Side-chain replacements in a nanobody modelled against ThiS

A binder at this site on ThiS, a thiamine biosynthesis protein from Bacillales, faced two kinds of chemistry: a largely nonpolar strand surface bearing Ile34, Val61 and Phe63, and a glycine-rich tail that offered little but backbone. All structures and outcomes described here were computer predictions, not measurements.

Target sequence: MKITVNGNGLEVQEDIKHIKGLIDFLGLEDKPLIVEHNQQILQKEAHEKAVLESGDKVEIVHFVGGG

Starting nanobody: EVQLVESGGGLVQPGGSLRLSCAASGRTDSIIAMAWFRQAPGQEREFVAGIAVVIDYELYADSVRGRFTNSRDNSKNTLYLQMNSLRAEDTAVYYCAAIVKLRRGSYDDPREYDYWGQGTLVTVSS

Here is the predicted structure of the unmutated complex.
């Protein structure tokens, strides 16, 4: 399926079903991430339940300071 | 809209402790993150400590790590800053700030924050 992540097109395998799977695919699984899925800010617990579909828009922001 | 009101500033001796409060009101369910910034005279506003409320994750500036602790009372929409082992260089006006619009910038950048409180003065002096 094809989705948009941070404004960029991304082809993901069909077995990636949820936002959590996308995070793991991107190698971000241990980072403090704020996720907006189709303009909805997700609580931490929703990462495992929010379903990905083709055409979805995802914003992923790493909660860090520059120093 | 969101309103932020800081309290708890005052005069304290070096090595002492102080607890700041930031009461949030208005559309508090829209808050993504909250933070404390501080500004000493003649200096730019600098990041102190923050919390991404939607994921319960805390971030601290290196200069305060281990001495300052954020906490929250969700039922009262109040962010606290417990400041321990205070030093003269901690003297500043402390500001509470909130993000309600997700941006791809750095969370220690004051330009990323949508709402600000009035500030509360902390003076660390003998």
């Amino acid at each position: 399926m094809k989705i948009t992540v941070n404004g960029n097109g991304l082809e993901v395998q069909e077995d990636i079903k949820h936002i959590k799977g996308l995070i793991d695919f991107l190698g971000l699984e241990d980072k403090p991430l704020i996720v907006e899925h189709n303009q909805q800010i997700l609580q931490k617990e929703a990462h495992e339940k929010a379903v990905l579909e083709s055409g979805d828009k995802v914003e992923i922001v790493h909660f860090v300071g520059g120093g | 809209e969101v309103q932020l009101v800081e309290s708890g500033g005052g005069l304290v001796q070096p090595g002492g402790s102080l607890r700041l409060s930031c009461a949030a009101s208005g559309r508090t369910d829209s808050i993504i993150a909250m933070a404390w910034f501080r500004q000493a005279p003649g200096q730019e506003r600098e990041f102190v400590a923050g919390i991404a409320v939607v994921i319960d994750y805390e971030l601290y500036a290196d200069s305060v790590r281990g001495r300052f602790t954020n906490s929250r009372d969700n039922s009262k929409n109040t962010l606290y800053l417990q400041m321990n082992s205070l030093r003269a260089e901690d003297t500043a006006v402390y500001y509470c700030a909130a993000i309600v619009k997700l941006r791809r910038g750095s969370y220690d950048d004051p330009r990323e924050y949508d709402y600000w409180g009035q500030g509360t003065l902390v003076t660390v002096s003998s």

Residues were numbered sequentially along each chain, without an antibody numbering scheme. Each mutant was made from, and compared with, the current lead, initially the starting nanobody.

The first mutant had valine in place of the binder's Ala52, a CDR2 residue that lay against target Ile34 and Phe63. It seemed, in the model, to bind far less strongly than the current lead. No reliable bound arrangement emerged, perhaps because a side chain branching so near the backbone could not fit where a methyl group had sat.

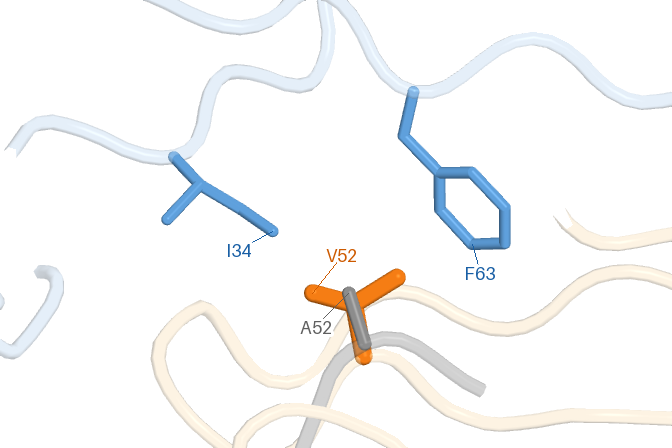
Valine in place of Ala52 near target Ile34 and Phe63, with the old side chain gray, the new one orange and target residues blue. The close-ups each come from a single predicted structure, whose polar contacts are dashed; only those that persist from model to model count as bonds in the text.

Leucine in place of Ala52 came next, beside the same two target residues. The prediction was poorer binding. Leucine kept Phe63 but lost Ile34, while binder Leu59 let go of target Phe63 and Val64, and binder Leu102 of target Ile41. The extra bulk probably pushed neighbouring side chains off the surface.

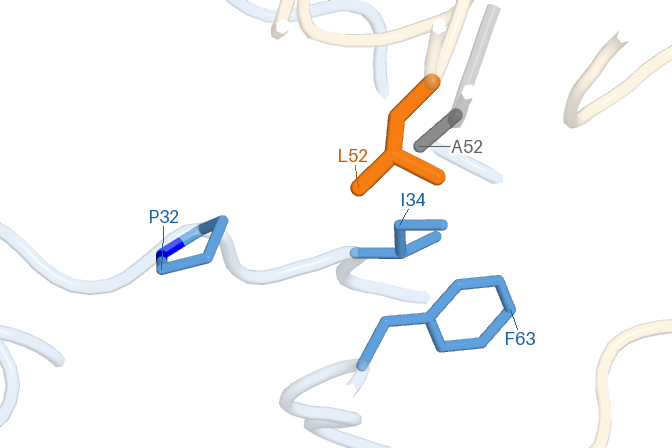
Leucine in place of Ala52, with target Pro32, Ile34 and Phe63.

Another CDR2 mutant combined leucine in place of Ile51, which only grazed target Phe63, with phenylalanine in place of Tyr57, which rested on target Pro32 and Phe63. Its computed affinity was about the same, and it was not retained. Both new residues kept the old contacts, although binder Ala52 lost target Ile34. The tyrosine hydroxyl appeared dispensable.

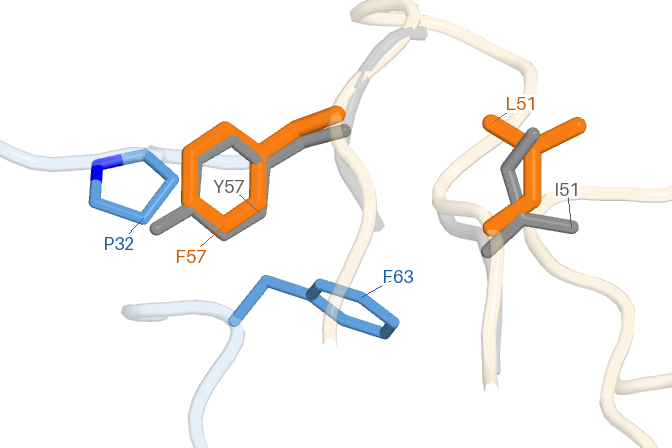
Phenylalanine in place of Tyr57 and leucine in place of Ile51, with target Pro32 and Phe63.

In CDR3, phenylalanine was tried in place of Asp108, which touched target Gly65 and hydrogen-bonded to the backbone of Gly66. This mutant was expected to roughly keep the affinity of the current lead, which stayed unchanged. The ring still touched Gly65 but could not form the hydrogen bond, suggesting that the bond mattered little or that nonpolar contact made up for it.

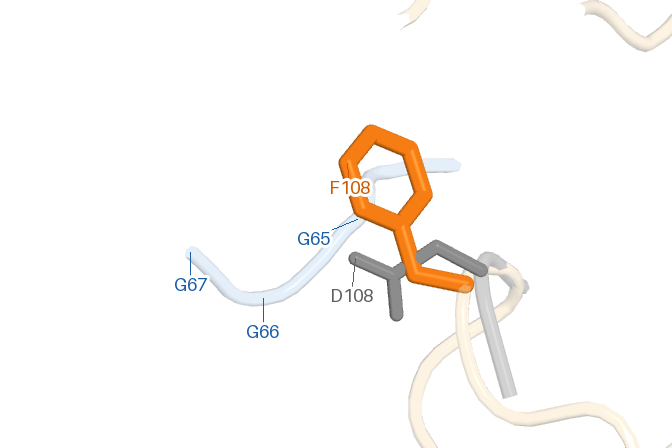
Phenylalanine in place of Asp108, with target Gly65, Gly66 and Gly67.

The next mutant carried lysine in place of Leu59 in CDR2 and tyrosine in place of Leu102 in CDR3. The former leucine had covered target Phe63 and Val64, the latter Ile34, Ile41 and Val61. Together the replacements sharply reduced predicted binding. The model found no dependable complex. A charge on nonpolar surface or an oversized ring could each have been responsible.

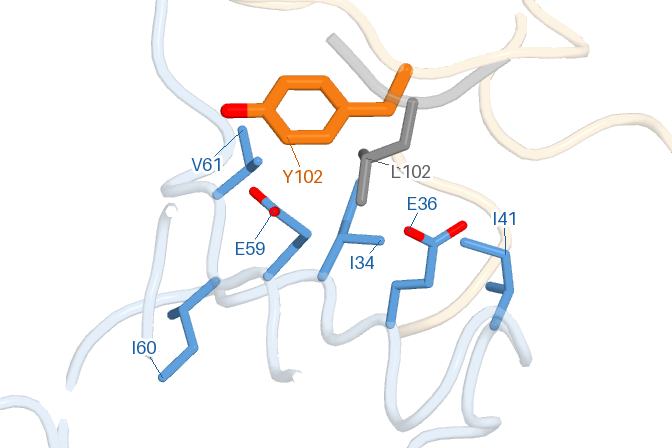
Tyrosine in place of Leu102, laid onto the earlier design's pose, with target Ile34, Glu36, Ile41, Glu59, Ile60 and Val61.

Isoleucine was then put in place of Tyr57, the binder's ring against target Pro32 and Phe63. Modelled binding was lower. Both contacts survived and binder Ile55 even gained target Ile34, so the contacts alone did not explain the decline. Since phenylalanine had been tolerated, a flat aromatic face may have suited the proline and phenyl rings better than a branched chain.

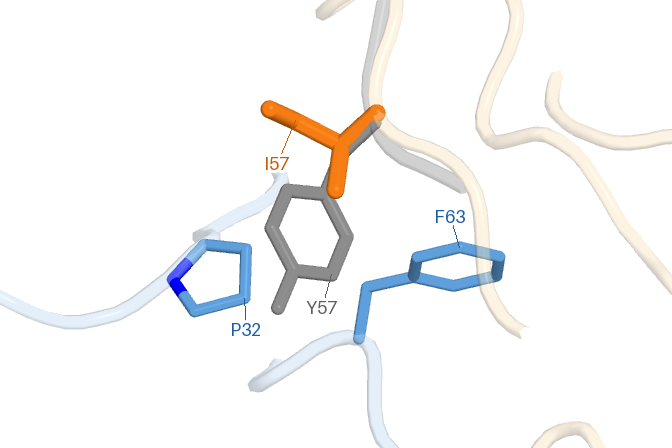
Isoleucine in place of Tyr57, with target Pro32 and Phe63.

Valine in place of Ile32 in CDR1 was paired with phenylalanine in place of Ile55 in CDR2. Binder Ile32 had contacted target Ile34 and Ile41, and Ile55 had contacted target Pro32, Leu33 and Lys44. This mutant appeared in the prediction to bind much less strongly. It had no well-defined placement, and the effects of shrinking one side chain and enlarging the other could not be separated.

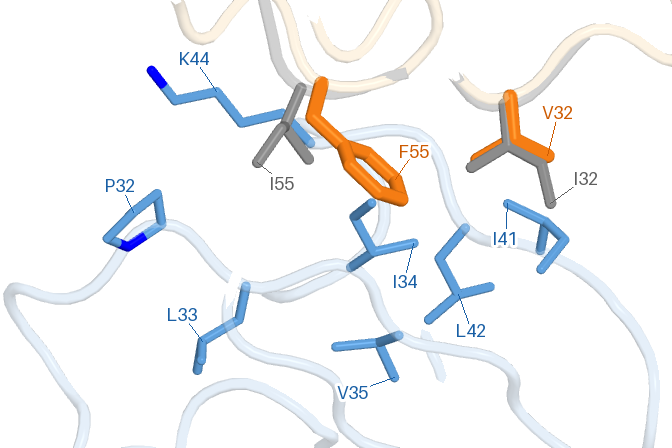
Phenylalanine in place of Ile55 and valine in place of Ile32, laid onto the earlier design's pose, with target residues including Pro32, Leu33, Ile34, Ile41 and Lys44.

Aspartate in place of Ala52 brought a carboxylate to the binder position facing target Ile34 and Phe63. The computed result was far poorer binding. No credible complex formed, plausibly because the cost of burying a charge was added to the crowding inferred for valine and leucine.

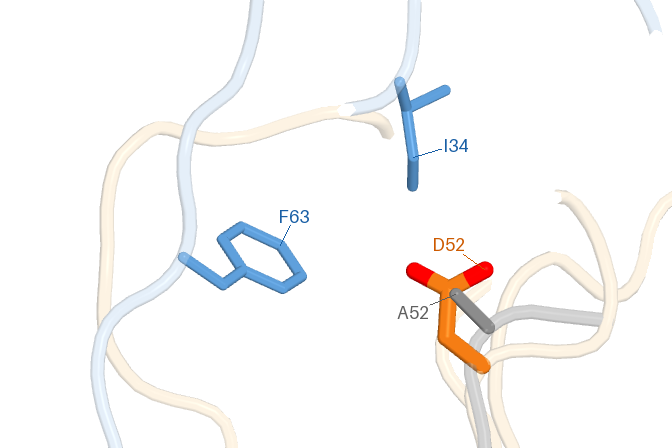
Aspartate in place of Ala52, with target Ile34 and Phe63.

A CDR3 mutant had isoleucine in place of Leu102, which met target Ile34, Ile41 and Val61, and tyrosine in place of Ser106, which only brushed target Val64, Gly65 and Gly66. Its predicted affinity was higher, and it became the current lead with both replacements. Ile102 exchanged Ile41 for Phe63, and Tyr106 lay against Val64 and Gly67. Binder Gly105 gained a backbone hydrogen bond with target Val64, and binder Ile55 and Ile99 reached target Ile34 and Phe63, respectively. Meanwhile binder Ala52 and Val54 lost Ile34, and Leu59 lost Val64. A broader hold on the tail may have helped, but neither replacement was tested alone.

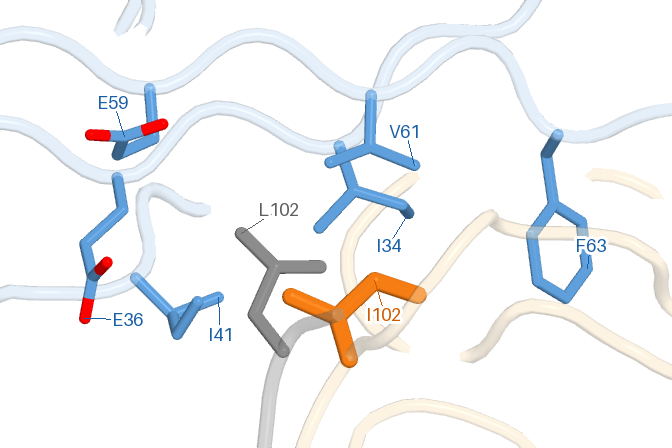
Isoleucine in place of Leu102, with target Ile34, Glu36, Ile41, Glu59, Val61 and Phe63.

Glycine in place of Leu59 was next combined with serine in place of Tyr107. Binder Leu59 had touched target Phe63, while Tyr107 had covered Phe63, Val64 and Gly65 and shared a backbone hydrogen bond with Val64. The mutant was predicted to lose a great deal of affinity. It could not be placed with confidence, probably because two large side chains had been stripped from around Phe63 at once.

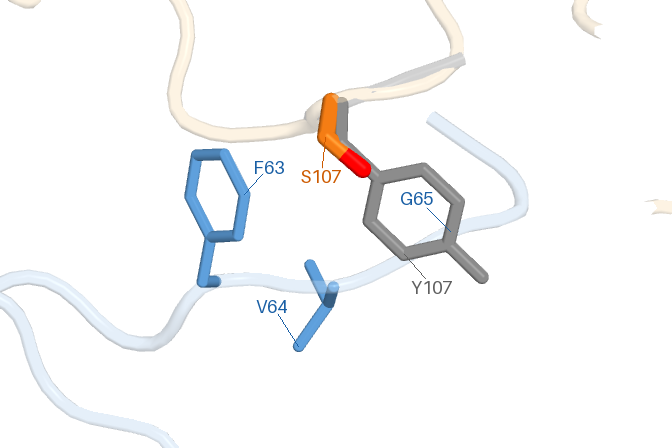
Serine in place of Tyr107, laid onto the earlier design's pose, with target Phe63, Val64 and Gly65.

Serine in place of Glu58 altered a CDR2 residue that had no persistent contact with the target. The replacement boosted modelled binding and was carried forward. Serine made no lasting contact either, but binder Ala52 and Val54 regained target Ile34, and Ile55 gained target Leu33. Ile55 lost Ile34, and binder Ile99 and Ile102 lost Phe63. The benefit was presumably indirect, perhaps a resettling of the loop.

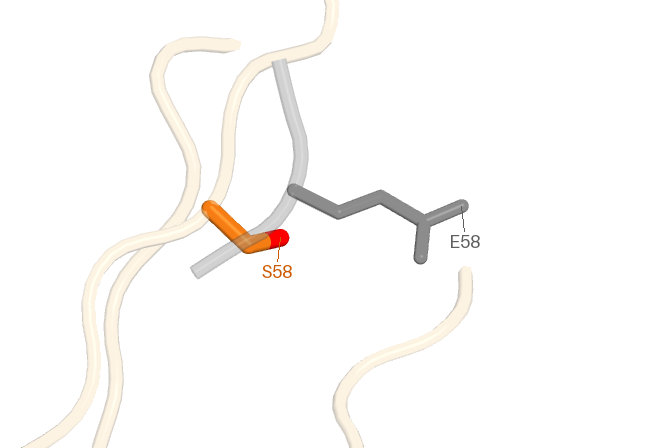
Serine in place of Glu58, with no target residue close enough to be drawn.

Phenylalanine in place of Ile55, the binder residue against target Pro32, Leu33 and Lys44, was then tested alone. The mutant seemed, by computation, to bind far less strongly than the current lead. Again no reliable complex emerged. The ring was probably too bulky for this spot, and could by itself have accounted for the result of its earlier pairing with Val32.

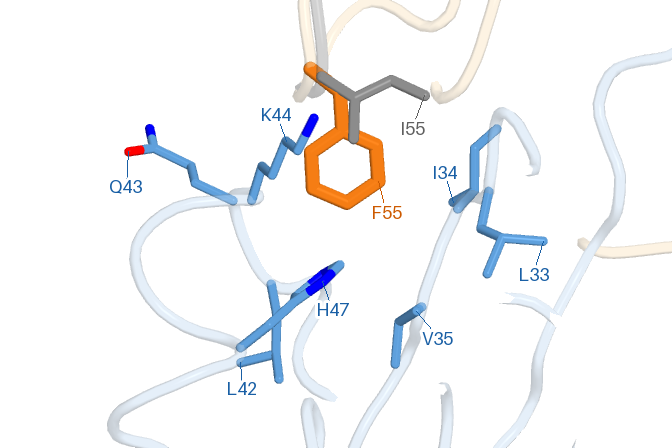
Phenylalanine in place of Ile55, with target residues including Leu33, Ile34, Gln43 and Lys44.

Phenylalanine in place of Glu112 changed a CDR3 residue that made no stable contact with ThiS. The prediction was improved binding, and this mutant became the current lead. Phe112 also stayed clear of the target, and the only change was that binder Tyr107 lost a contact with target Ile34, which did not explain the gain. An altered loop shape was one possibility, as was the removal of another negative charge facing an acidic target.

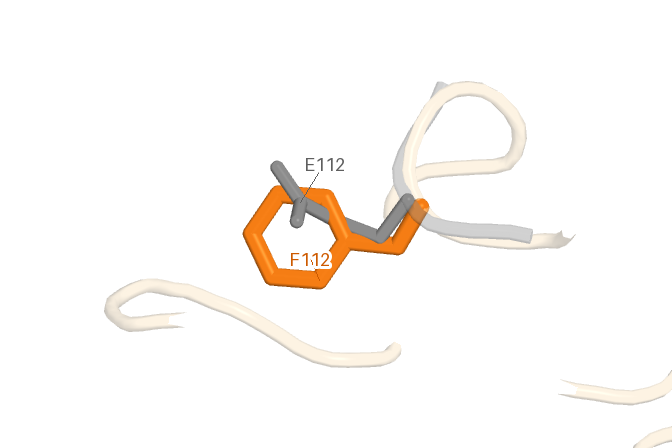
Phenylalanine in place of Glu112, with no target residue close enough to be drawn.

The next mutant had valine in place of both Ile51, still only grazing target Phe63, and Tyr106, now lying along target Val64, Gly65 and Gly66. Its computed affinity was lower. Val51 behaved as isoleucine had, whereas Val106 kept the two glycines but lost Val64. The shorter reach at 106 was the likelier cause, though it was not isolated.

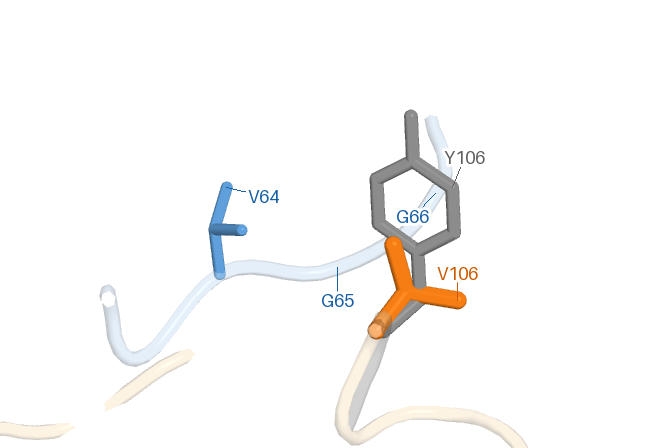
Valine in place of Tyr106, with target Val64, Gly65 and Gly66.

Valine in place of Tyr106, the ring along the target's tail, was also combined with valine in place of Ile32, which touched target Ile34 and Ile41. This mutant was expected to lose much affinity. Val106 again missed Val64, while Val32 kept both partners. The steeper fall than in the previous mutant hinted that the extra carbon of binder Ile32 made its packing snugger, although the contacts showed no difference.

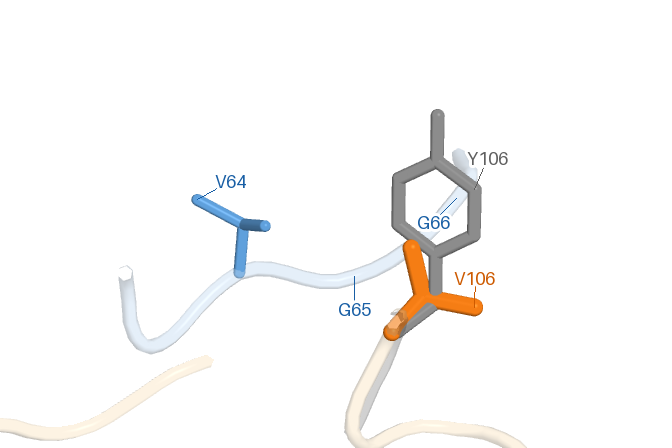
Valine in place of Tyr106, shown with Val64, Gly65 and Gly66 of the target.

Arginine in place of Tyr57 put a charged side chain where the binder met target Pro32 and Phe63. Predicted binding was far lower. Arginine lost both contacts and only skimmed target Lys31, a like charge. Together with the phenylalanine and isoleucine mutants, this suggested a preference for an uncharged aromatic ring.

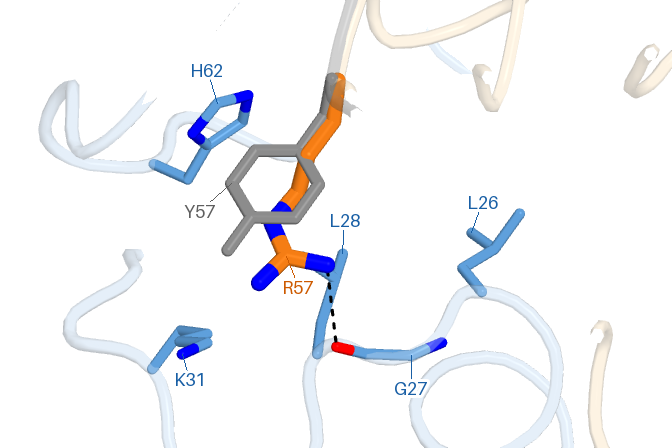
Arginine in place of Tyr57, with the old binder laid onto the new pose and target Leu26, Gly27, Leu28, Lys31 and His62 drawn.

The best design overall carried Ser58, Ile102, Tyr106 and Phe112. It was predicted to bind far better than the starting nanobody, with moderate confidence in the modelled interface.

Final nanobody: EVQLVESGGGLVQPGGSLRLSCAASGRTDSIIAMAWFRQAPGQEREFVAGIAVVIDYSLYADSVRGRFTNSRDNSKNTLYLQMNSLRAEDTAVYYCAAIVKIRRGYYDDPRFYDYWGQGTLVTVSS

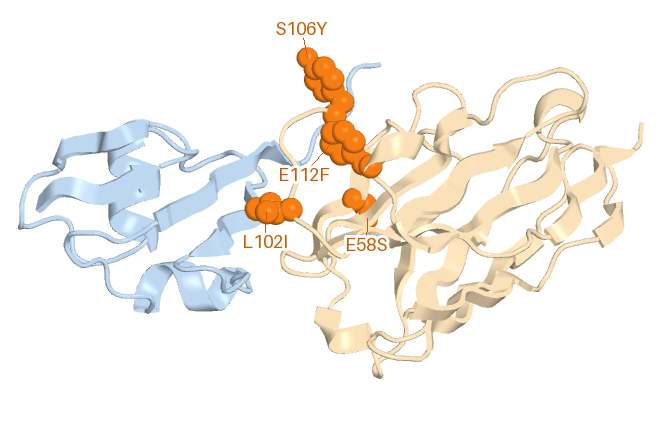
The final complex, with the target pale blue, the binder pale orange and side chains differing from the start as orange spheres.

The predictions favored closely fitted nonpolar cover of target Pro32, Ile34, Ile41, Val61 and Phe63. On the binder, this meant a small alanine at 52, isoleucine at 55 and probably at 32, and an aromatic ring at 57. Leu59, Ile102 and Tyr107 completed that cover, although they were changed only in pairs. Along the target's tail, tyrosine at 106 appeared preferable to serine or valine, while 108 accepted aspartate or phenylalanine. Backbone hydrogen bonds from binder Val54 and Tyr107 to target Lys44 and Val64 were present in both the starting and final designs, as was an untested salt bridge from binder Arg104 to target Glu59. Away from direct contact, serine at 58 and phenylalanine at 112 were favored over glutamate. The predictions disfavored added bulk at 52 or 55, charge at 52 or 57, and trimming the large side chains around target Phe63.